# A helical minibinder against RecR

A proline on the bacterial DNA repair protein RecR lay amid aromatic side chains from the starting design, an 81-residue minibinder. All structures and binding effects here were computed, and experiments might show otherwise.

Target sequence: MQIPVALERLVFEFSRFPGVGRKTAQRLAFNILRYTTEETQNLTDALTQVKEQIRYCSVCSGFTDIDPCAICSHSSRDQQQVCVVEQPNNIFPIEKSGVFKGVYHVLMGAISPLDGIGPEQLNVKKLRNRVENNKISELILATNPTVKGEATALYLQQEFAGKISTITRLACGIPAGGDLEYVDDVTLMEAFYGRHKVNNE

Starting binder: DEHDEEHREAIEEAYKEMRAMFLIFIVLFERQERMREEAKKGGGKKDREEALEEIEEYEAFLAAFLEWLIKDMAKFLKALQ

Backbone model:
């Protein structure tokens, strides 16, 4: 039995999303058939508005509708603290926590030999220019706790050693209030690896 | 003279990149060895299986990284000629 061409095109387009196979794409497409004209227009408008309005900040490469972004241009932000993340969407959870008062830099990726991505494909040259042209007192390496993220953090640590007075790496640790019995092995291992001496003063 | 200076600069840049990548590889390799040792100590069977999968991903990354280092070394040696 053949699916109508228009529906098949929609299924094809949905199936192009990472992690979305044909069965999932069909289910989404069939659900769209149940939308009213207004619901369909709302979805179409949202897609259009995202493509028209969202851009990358010229300073940090974060998602923004105003350039420079609200973070980079905010007078209360500490311009000397730069938090380096892999992707623009990584800014959101850090901002939601409310604990960080500095500004960001987005690398737009991570070192990945399997994918042929080296430091030259990352937004490192722009970061180097920011460091050379501005007073940056701390570089906070907030790449993901993956082998790619750690390789990237190590590279940045070497690249900026001697150029920035303080380079820090976000700790991966045991959740506050947690019981060691229920902590997953990787979290516990990273906490052990990140341990520091408390008796060499 | 201008060509000699550009050649010298290219060699120095290649050396710096090669050194940076080599140091990163060493650090990650040592971390993998610690991960392997922790997996041998092992918790329950569930924890061991998850740890082994992460180690396998880490090994694939390191293998690709090593191939990349070899490519950088060949480029560096060619530039010395």
């Amino acid at each position: 039995m053949q699916i109508p061409v228009a529906l098949e095109r929609l299924v094809f387009e949905f199936s192009r999303f990472p992690g979305v196979g044909r069965k999932t794409a069909q289910r989404l497409a069939f659900n769209i058939l149940r939308y009213t004209t207004e619901e369909t227009q709302n979805l179409t408008d949202a897609l259009t508005q995202v493509k028209e309005q969202i851009r990358y900040c010229s300073v940090c490469s974060g998602f923004t509708d105003i350039d420079p972004c609200a973070i980079c241009s905010h007078s209360s932000r500490d311009q000397q603290q730069v938090c380096v993340v892999e992707q623009p969407n990584n800014i959101f959870p850090i901002e939601k926590s409310g604990v960080f008062k500095g500004v960001y830099h987005v690398l737009m990726g991570a070192i990945s030999p399997l994918d042929g991505i080296g430091p030259e494909q990352l937004n490192v040259k722009k970061l180097r220019n920011r460091v050379e042209n501005n007073k940056i007192s701390e570089l906070i390496l907030a790449t993901n706790p993956t082998v790619k993220g750690e390789a990237t953090a190590l590279y940045l640590q070497q690249e900026f050693a001697g150029k920035i007075s303080t380079i820090t790496r976000l700790a991966c640790g045991i959740p506050a209030g947690g019981d060691l019995e229920y902590v997953d092995d990787v979290t516990l291992m990273e906490a052990f690896y990140g341990r520091h001496k408390v008796n060499n003063e | 003279d201008e060509h000699d200076e550009e050649h010298r600069e290219a060699i120095e840049e290649a050396y710096k990149e090669m050194r940076a990548m080599f140091l990163i590889f060493i650090v990650l390799f040592e971390r993998q060895e610690r991960m392997r040792e922790e997996a041998k100590k092992g918790g329950g069977k569930k924890d061991r299986e998850e740890a082994l999968e992460e180690i396998e991903e880490y090994e694939a990354f390191l293998a690709a990284f090593l191939e990349w280092l070899i490519k950088d070394m060949a480029k560096f040696l060619k530039a010395l000629q």

That proline, Pro113, and the nearby loop faced binder helix 2, while helix 1 ran along the RecR helix bearing Glu150, Leu154 and Tyr155. Residues numbered above 100 belong to RecR, and all others named here belong to the binder.

## Along the two binder helices

The mutant combining A20L and F65K had much weaker predicted binding than the start. In helix 1, Ala20 had made a backbone hydrogen bond to Gln158, and in helix 2, Phe65 had rested against Pro113. The mutant could not be placed reliably. Crowding by leucine or a lysine charge beside the nonpolar proline may have been responsible.

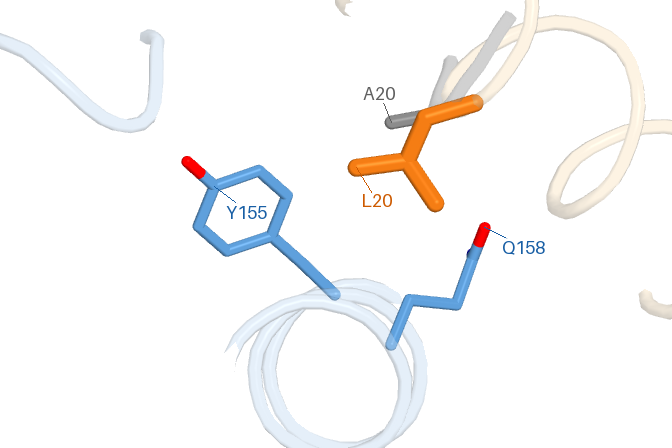
A20L, overlaid on the earlier pose near Tyr155 and Gln158, with the old side chain gray, the new one orange and RecR residues blue. Here and below, any dashes link polar atoms that lie close in one sampled model; the text counts only contacts that most of the models share.

A20I, L28W and Y58L together also weakened predicted binding greatly, leaving no dependable binding mode. Leu28 had fitted against Val147, Ala151 and Leu154, where tryptophan may have been too large. Added bulk at position 20, or removal of the Tyr58 ring from Val147, could also have contributed.

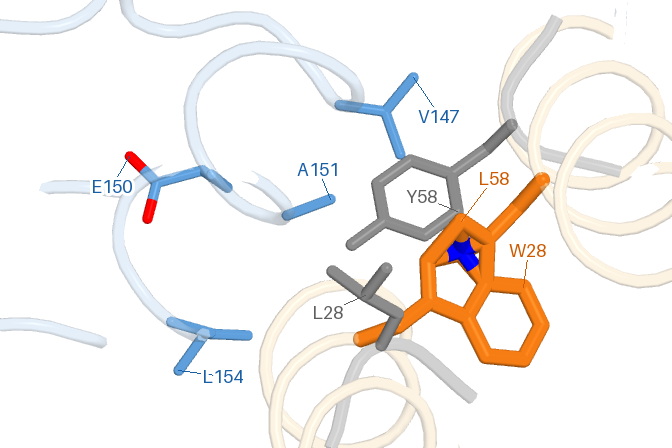
L28W and Y58L, overlaid on the earlier pose beside RecR Val147, Glu150, Ala151 and Leu154.

With R31I alone, predicted binding was weaker. Arg31 in helix 1 had formed a salt bridge with Glu150, which isoleucine cannot do. The mutant's placement was uncertain, suggesting that the charge pair helped position the helix.

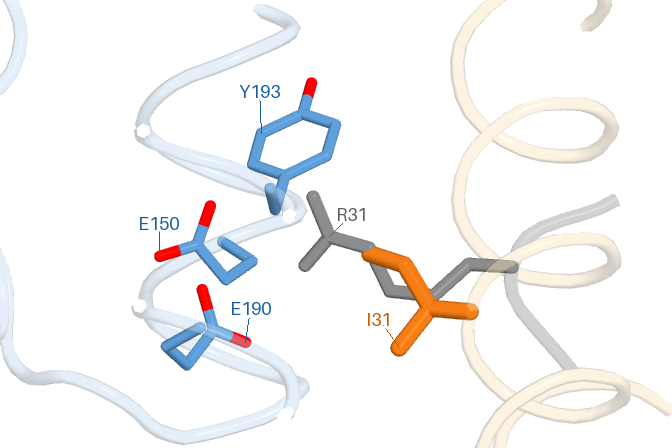
R31I with RecR Glu150, Glu190 and Tyr193.

## Around Pro113 and the adjoining loop

W68F strengthened predicted binding and gave the best design so far. In helix 2, Tryptophan had spanned Ile111, Pro113, Ile117, Gly118 and Pro119, whereas phenylalanine kept Pro113, Ile117 and Gly118. Elsewhere, Phe61 reached Ile111 and Met21 left Tyr155. The smaller ring perhaps sat more easily against the loop.

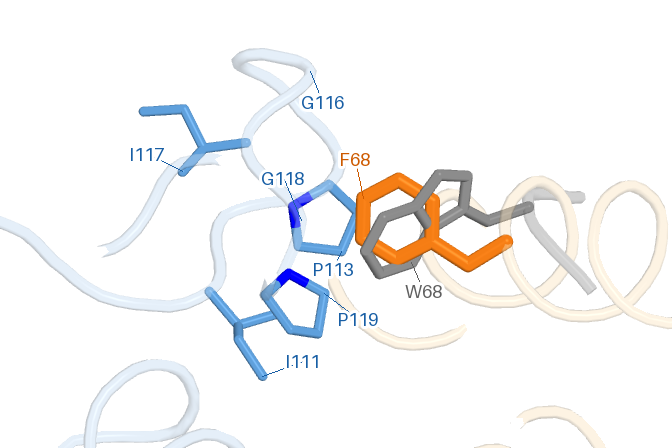
W68F with RecR Ile111, Pro113 and Gly116 through Pro119.

Adding E17R and A64G to that design made predicted binding much weaker, with no trustworthy model of the complex. Glu17 in helix 1 had only grazed Tyr155, while Ala64 in helix 2 had nestled against Pro113 and Leu114. Glycine removed that methyl group and may have loosened the helix, although its effect could not be separated from the arginine's.

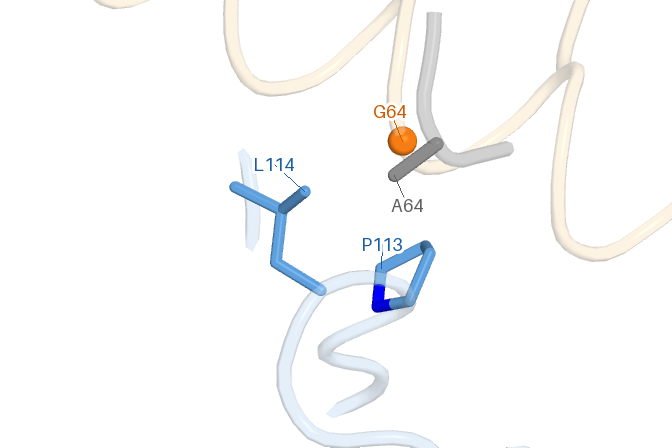
A64G with RecR Pro113 and Leu114.

## Helix 1 opposite Tyr155 and Glu150

Predicted binding fell sharply with M21F and I24T. Met21 had touched Pro119, and Ile24 had lain against Ala151, Leu154 and Tyr155. No reliable arrangement emerged to explain the loss, though a rigid ring may have fitted poorly where flexible methionine had been.

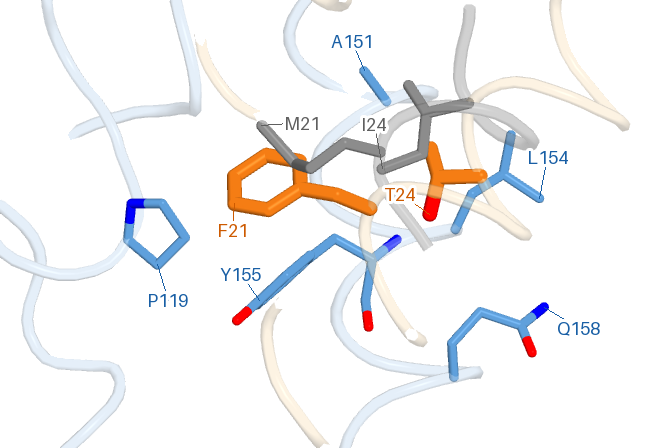
M21F and I24T with RecR Pro119, Ala151, Leu154 and Tyr155.

The mutant carrying E17I, I24T and K41Q had stronger predicted binding and became the best design so far. The binder shifted, and Ile17 met Pro119, Glu120 and Tyr155. Thr24 kept the neighbors of the old isoleucine and added a hydrogen bond to the Tyr155 backbone. Lys41 had brushed Asp185, whereas Gln41 had no lasting partner.

Elsewhere, Glu13 gained a salt bridge with Arg128, Ala20 reached Tyr155, and Met21 replaced Phe61 against Ile111. Removing a negative charge near Glu120 and adding the hydrogen bond were both plausible benefits, though neither was isolated. Threonine's presence here also pointed toward M21F as the likelier problem in the preceding mutant.

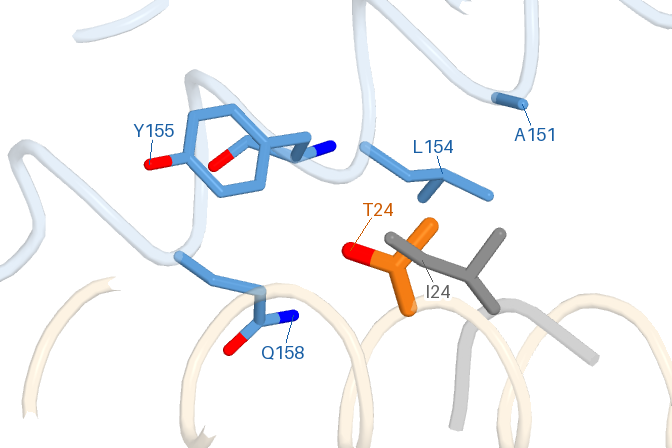
I24T with RecR Ala151, Leu154, Tyr155 and Gln158.

On this background, R31F with A64S gave far weaker predicted binding, and the binder's position was unresolved. Phenylalanine could not replace the salt bridge from Arg31 to Glu150, echoing R31I. Serine may also have been too polar for alanine's place against Pro113 and Leu114.

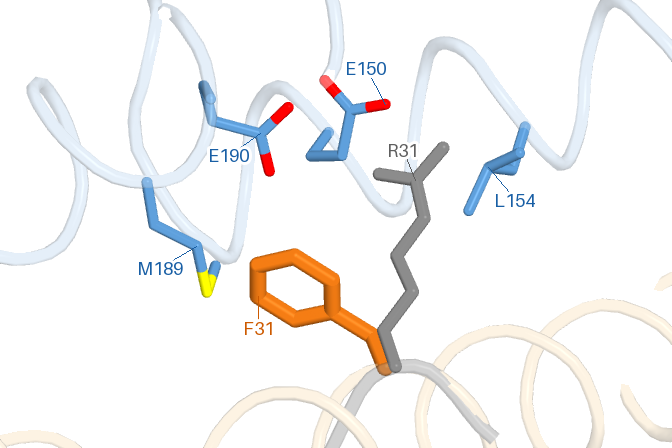
R31F, overlaid on the earlier pose near RecR Glu150, Leu154, Met189 and Glu190.

## Between the Gly116 loop and Tyr155

A51K and F68L produced stronger predicted binding, and both were carried into the best design so far. Position 51 in helix 2 had no steady contact with RecR before or after. Leu68 kept Pro113 and Gly116 but released Ile117 and Gly118. Ile17 lost Pro119 and Tyr155, and Met21 lost Ile111.

Glu13 gained a salt bridge with Lys125, although it also approached the like-charged Glu120, as Lys16 did Lys163. These mixed changes did not clearly explain the gain.

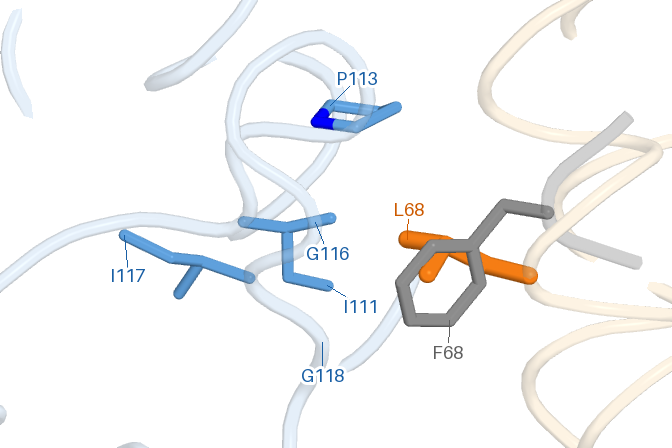
F68L with RecR Ile111, Pro113 and Gly116 through Gly118.

Much weaker predicted binding followed T24Q, L68M and D72Q, with no convincing fit to RecR. Replacing Asp72 in helix 2 might have eased repulsion from Glu120, but any benefit was outweighed. The longer Gln24 may have disrupted the hydrogen bond to Tyr155, or Met68 may have suited Pro113 and Gly116 less well.

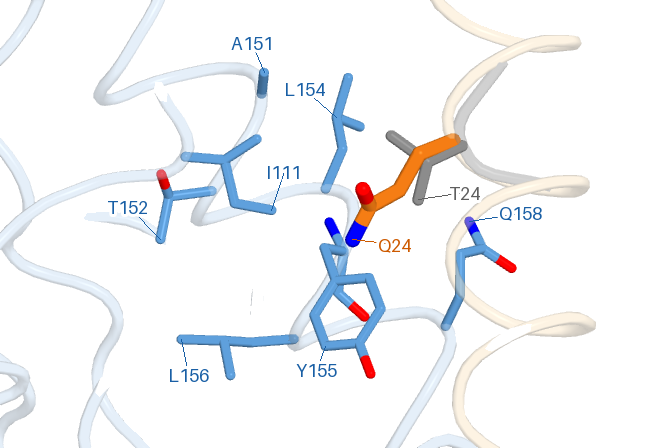
T24Q, overlaid on the earlier pose near RecR Ala151, Leu154, Tyr155 and Gln158.

I17R paired with A20G weakened predicted binding. Arg17 lay against Glu120 as isoleucine had, without forming a salt bridge. Ala20 had sat against Tyr155, Gln158 and Glu159, but glycine only skimmed the first two. Thr24 traded packing against Tyr155 for Ala151, and Glu13 lost its bridge to Lys125. The missing methyl group was a plausible cause.

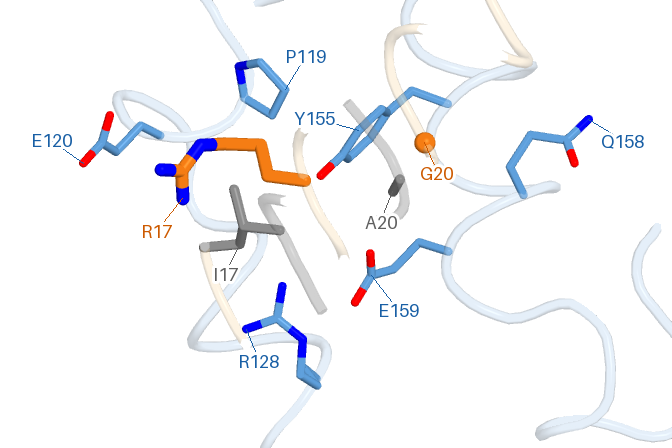
I17R and A20G with RecR Glu120, Tyr155, Gln158 and Glu159.

## The Leu114, Glu120 and Gln158 surfaces

For A64D with K75R, predicted binding was much weaker. Asp64 stayed against Pro113 and Leu114, probably a costly setting for a charge that prefers water. In helix 2, Arg75 preserved lysine's salt bridge with Glu120 but not its close packing, and Glu13 parted from Lys125.

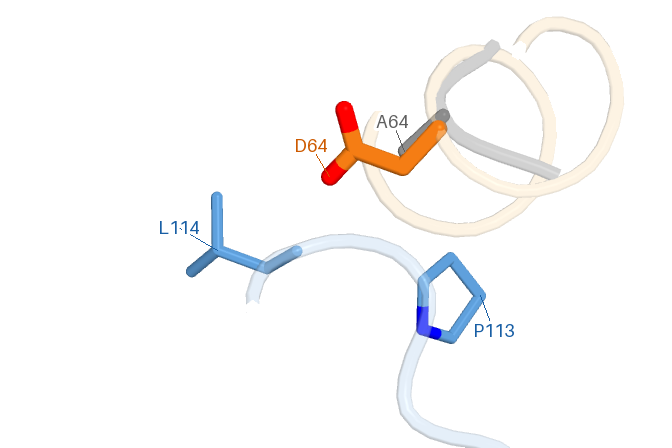
A64D beside RecR Pro113 and Leu114, with the old binder overlaid on the new pose.

The A20G and I70G mutant was predicted to bind more weakly. Gly20 again made only glancing contact with Tyr155 and Gln158, while Thr24 lost its packing against Tyr155 and Glu13 its bridge to Lys125. That repetition supported a role for the alanine methyl. Position 70 had no stable RecR partner, but glycine there could have destabilized helix 2.

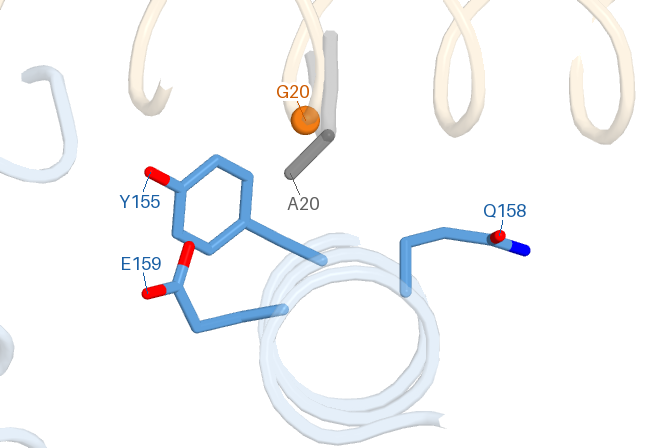
A20G with RecR Tyr155, Gln158 and Glu159.

## Across both faces of the site

Combining I26A, L68F and K75R left predicted binding weaker. Phe68 recovered Ile117 and Gly118, Ile17 regained Pro119 and Tyr155, and Met21 returned to Ile111. However, Arg75 did not hold Glu120, and Ala20 lost Glu159. Position 26 in helix 1 stayed outside the interface. The lost salt bridge may have mattered more than the recovered packing.

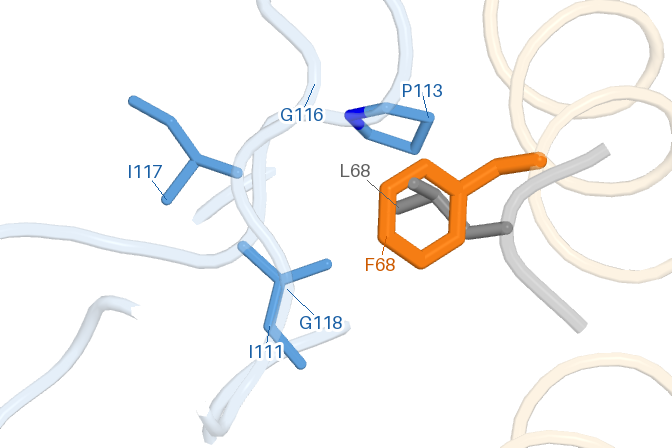
L68F with RecR Ile111, Pro113 and Gly116 through Gly118.

Predicted binding became far weaker with K16E, F65L and L68D, and the complex could not be modelled with confidence. Lys16 in helix 1 had paired with Glu132, which glutamate would be expected to repel. The other substitutions removed a ring from Ile111 and Pro113 and put a charge where leucine had met Pro113 and Gly116. Any of these could have hurt.

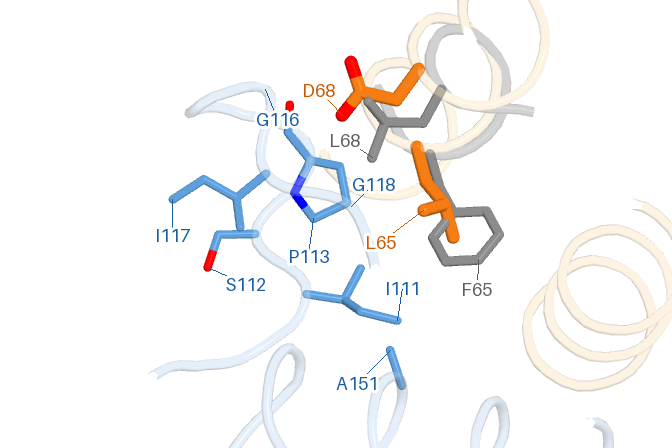
F65L and L68D, overlaid on the earlier pose near RecR Ile111, Pro113 and Gly116.

L23V, T24A and A64Q greatly weakened predicted binding. Val23 maintained leucine's contact with Gln158, but Ala24 kept only Leu154, losing both the packing and the hydrogen bond with Tyr155. Gln64 remained against Pro113 and Leu114, where its polar amide probably fitted poorly. New contacts from Met21 to Ile111 and Leu28 to Ala151 did not compensate, and Glu13 lost Lys125.

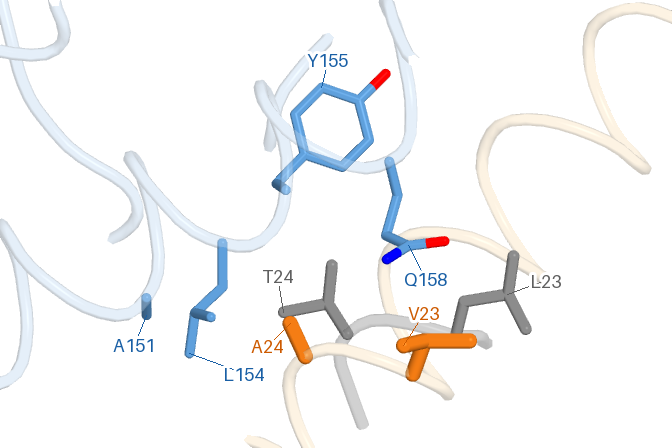
L23V and T24A with RecR Ala151, Leu154, Tyr155 and Gln158.

A14L with I70G gave much weaker predicted binding and no reliable placement. Neither Ala14 in helix 1 nor Ile70 in helix 2 had steadily touched RecR, so contacts offered no explanation. The binder's own fold may have been disturbed.

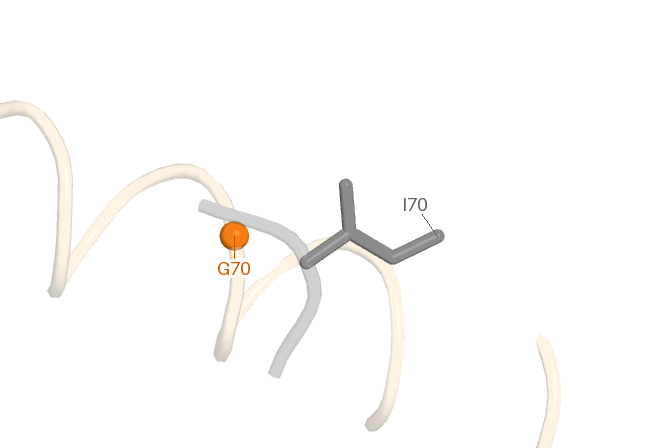
I70G, overlaid on the earlier pose, with no RecR residue near enough to draw.

## The whole interface

The best design overall came from the A51K and F68L mutant. Relative to the start, it carried E17I, I24T, K41Q, A51K and W68L, and its predicted binding was much stronger.

Final binder: DEHDEEHREAIEEAYKIMRAMFLTFIVLFERQERMREEAKQGGGKKDREEKLEEIEEYEAFLAAFLELLIKDMAKFLKALQ

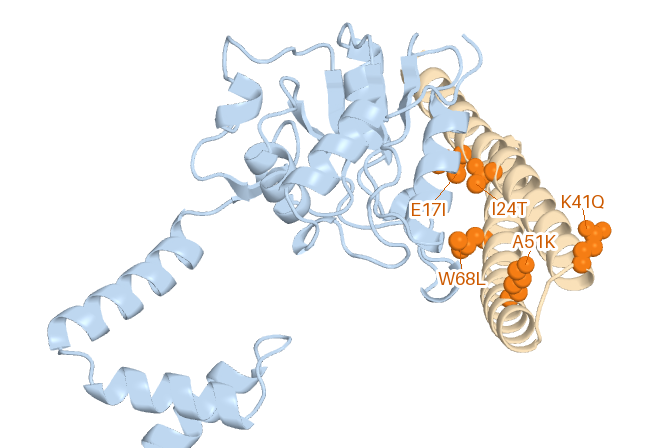
The final complex, with RecR pale blue, the binder pale orange and side chains that differ from the start as orange spheres.

Around Pro113, the predictions favored a nonpolar binder surface: aromatic Phe61 and Phe65, small Ala64, and a hydrophobic residue smaller than tryptophan at position 68. Along helix 1, they favored Ile17 by Glu120, flexible Met21 by Pro119, and compact Ala20 and hydrogen-bonding Thr24 by Tyr155, with Val27 and Leu28 covering Leu154.

Salt bridges completed the preferred interface, joining Arg31 to Glu150, Lys75 to Glu120, Lys16 to Glu132, and Glu13 to Lys125 and Arg128. The predictions disfavored losing Arg31, adding bulk at positions 20, 21 or 28, placing polar or charged groups against Pro113, and introducing glycine into the helices. Only R31I and W68F were tested alone, so the other preferences were inferred from combined substitutions and modelled contacts.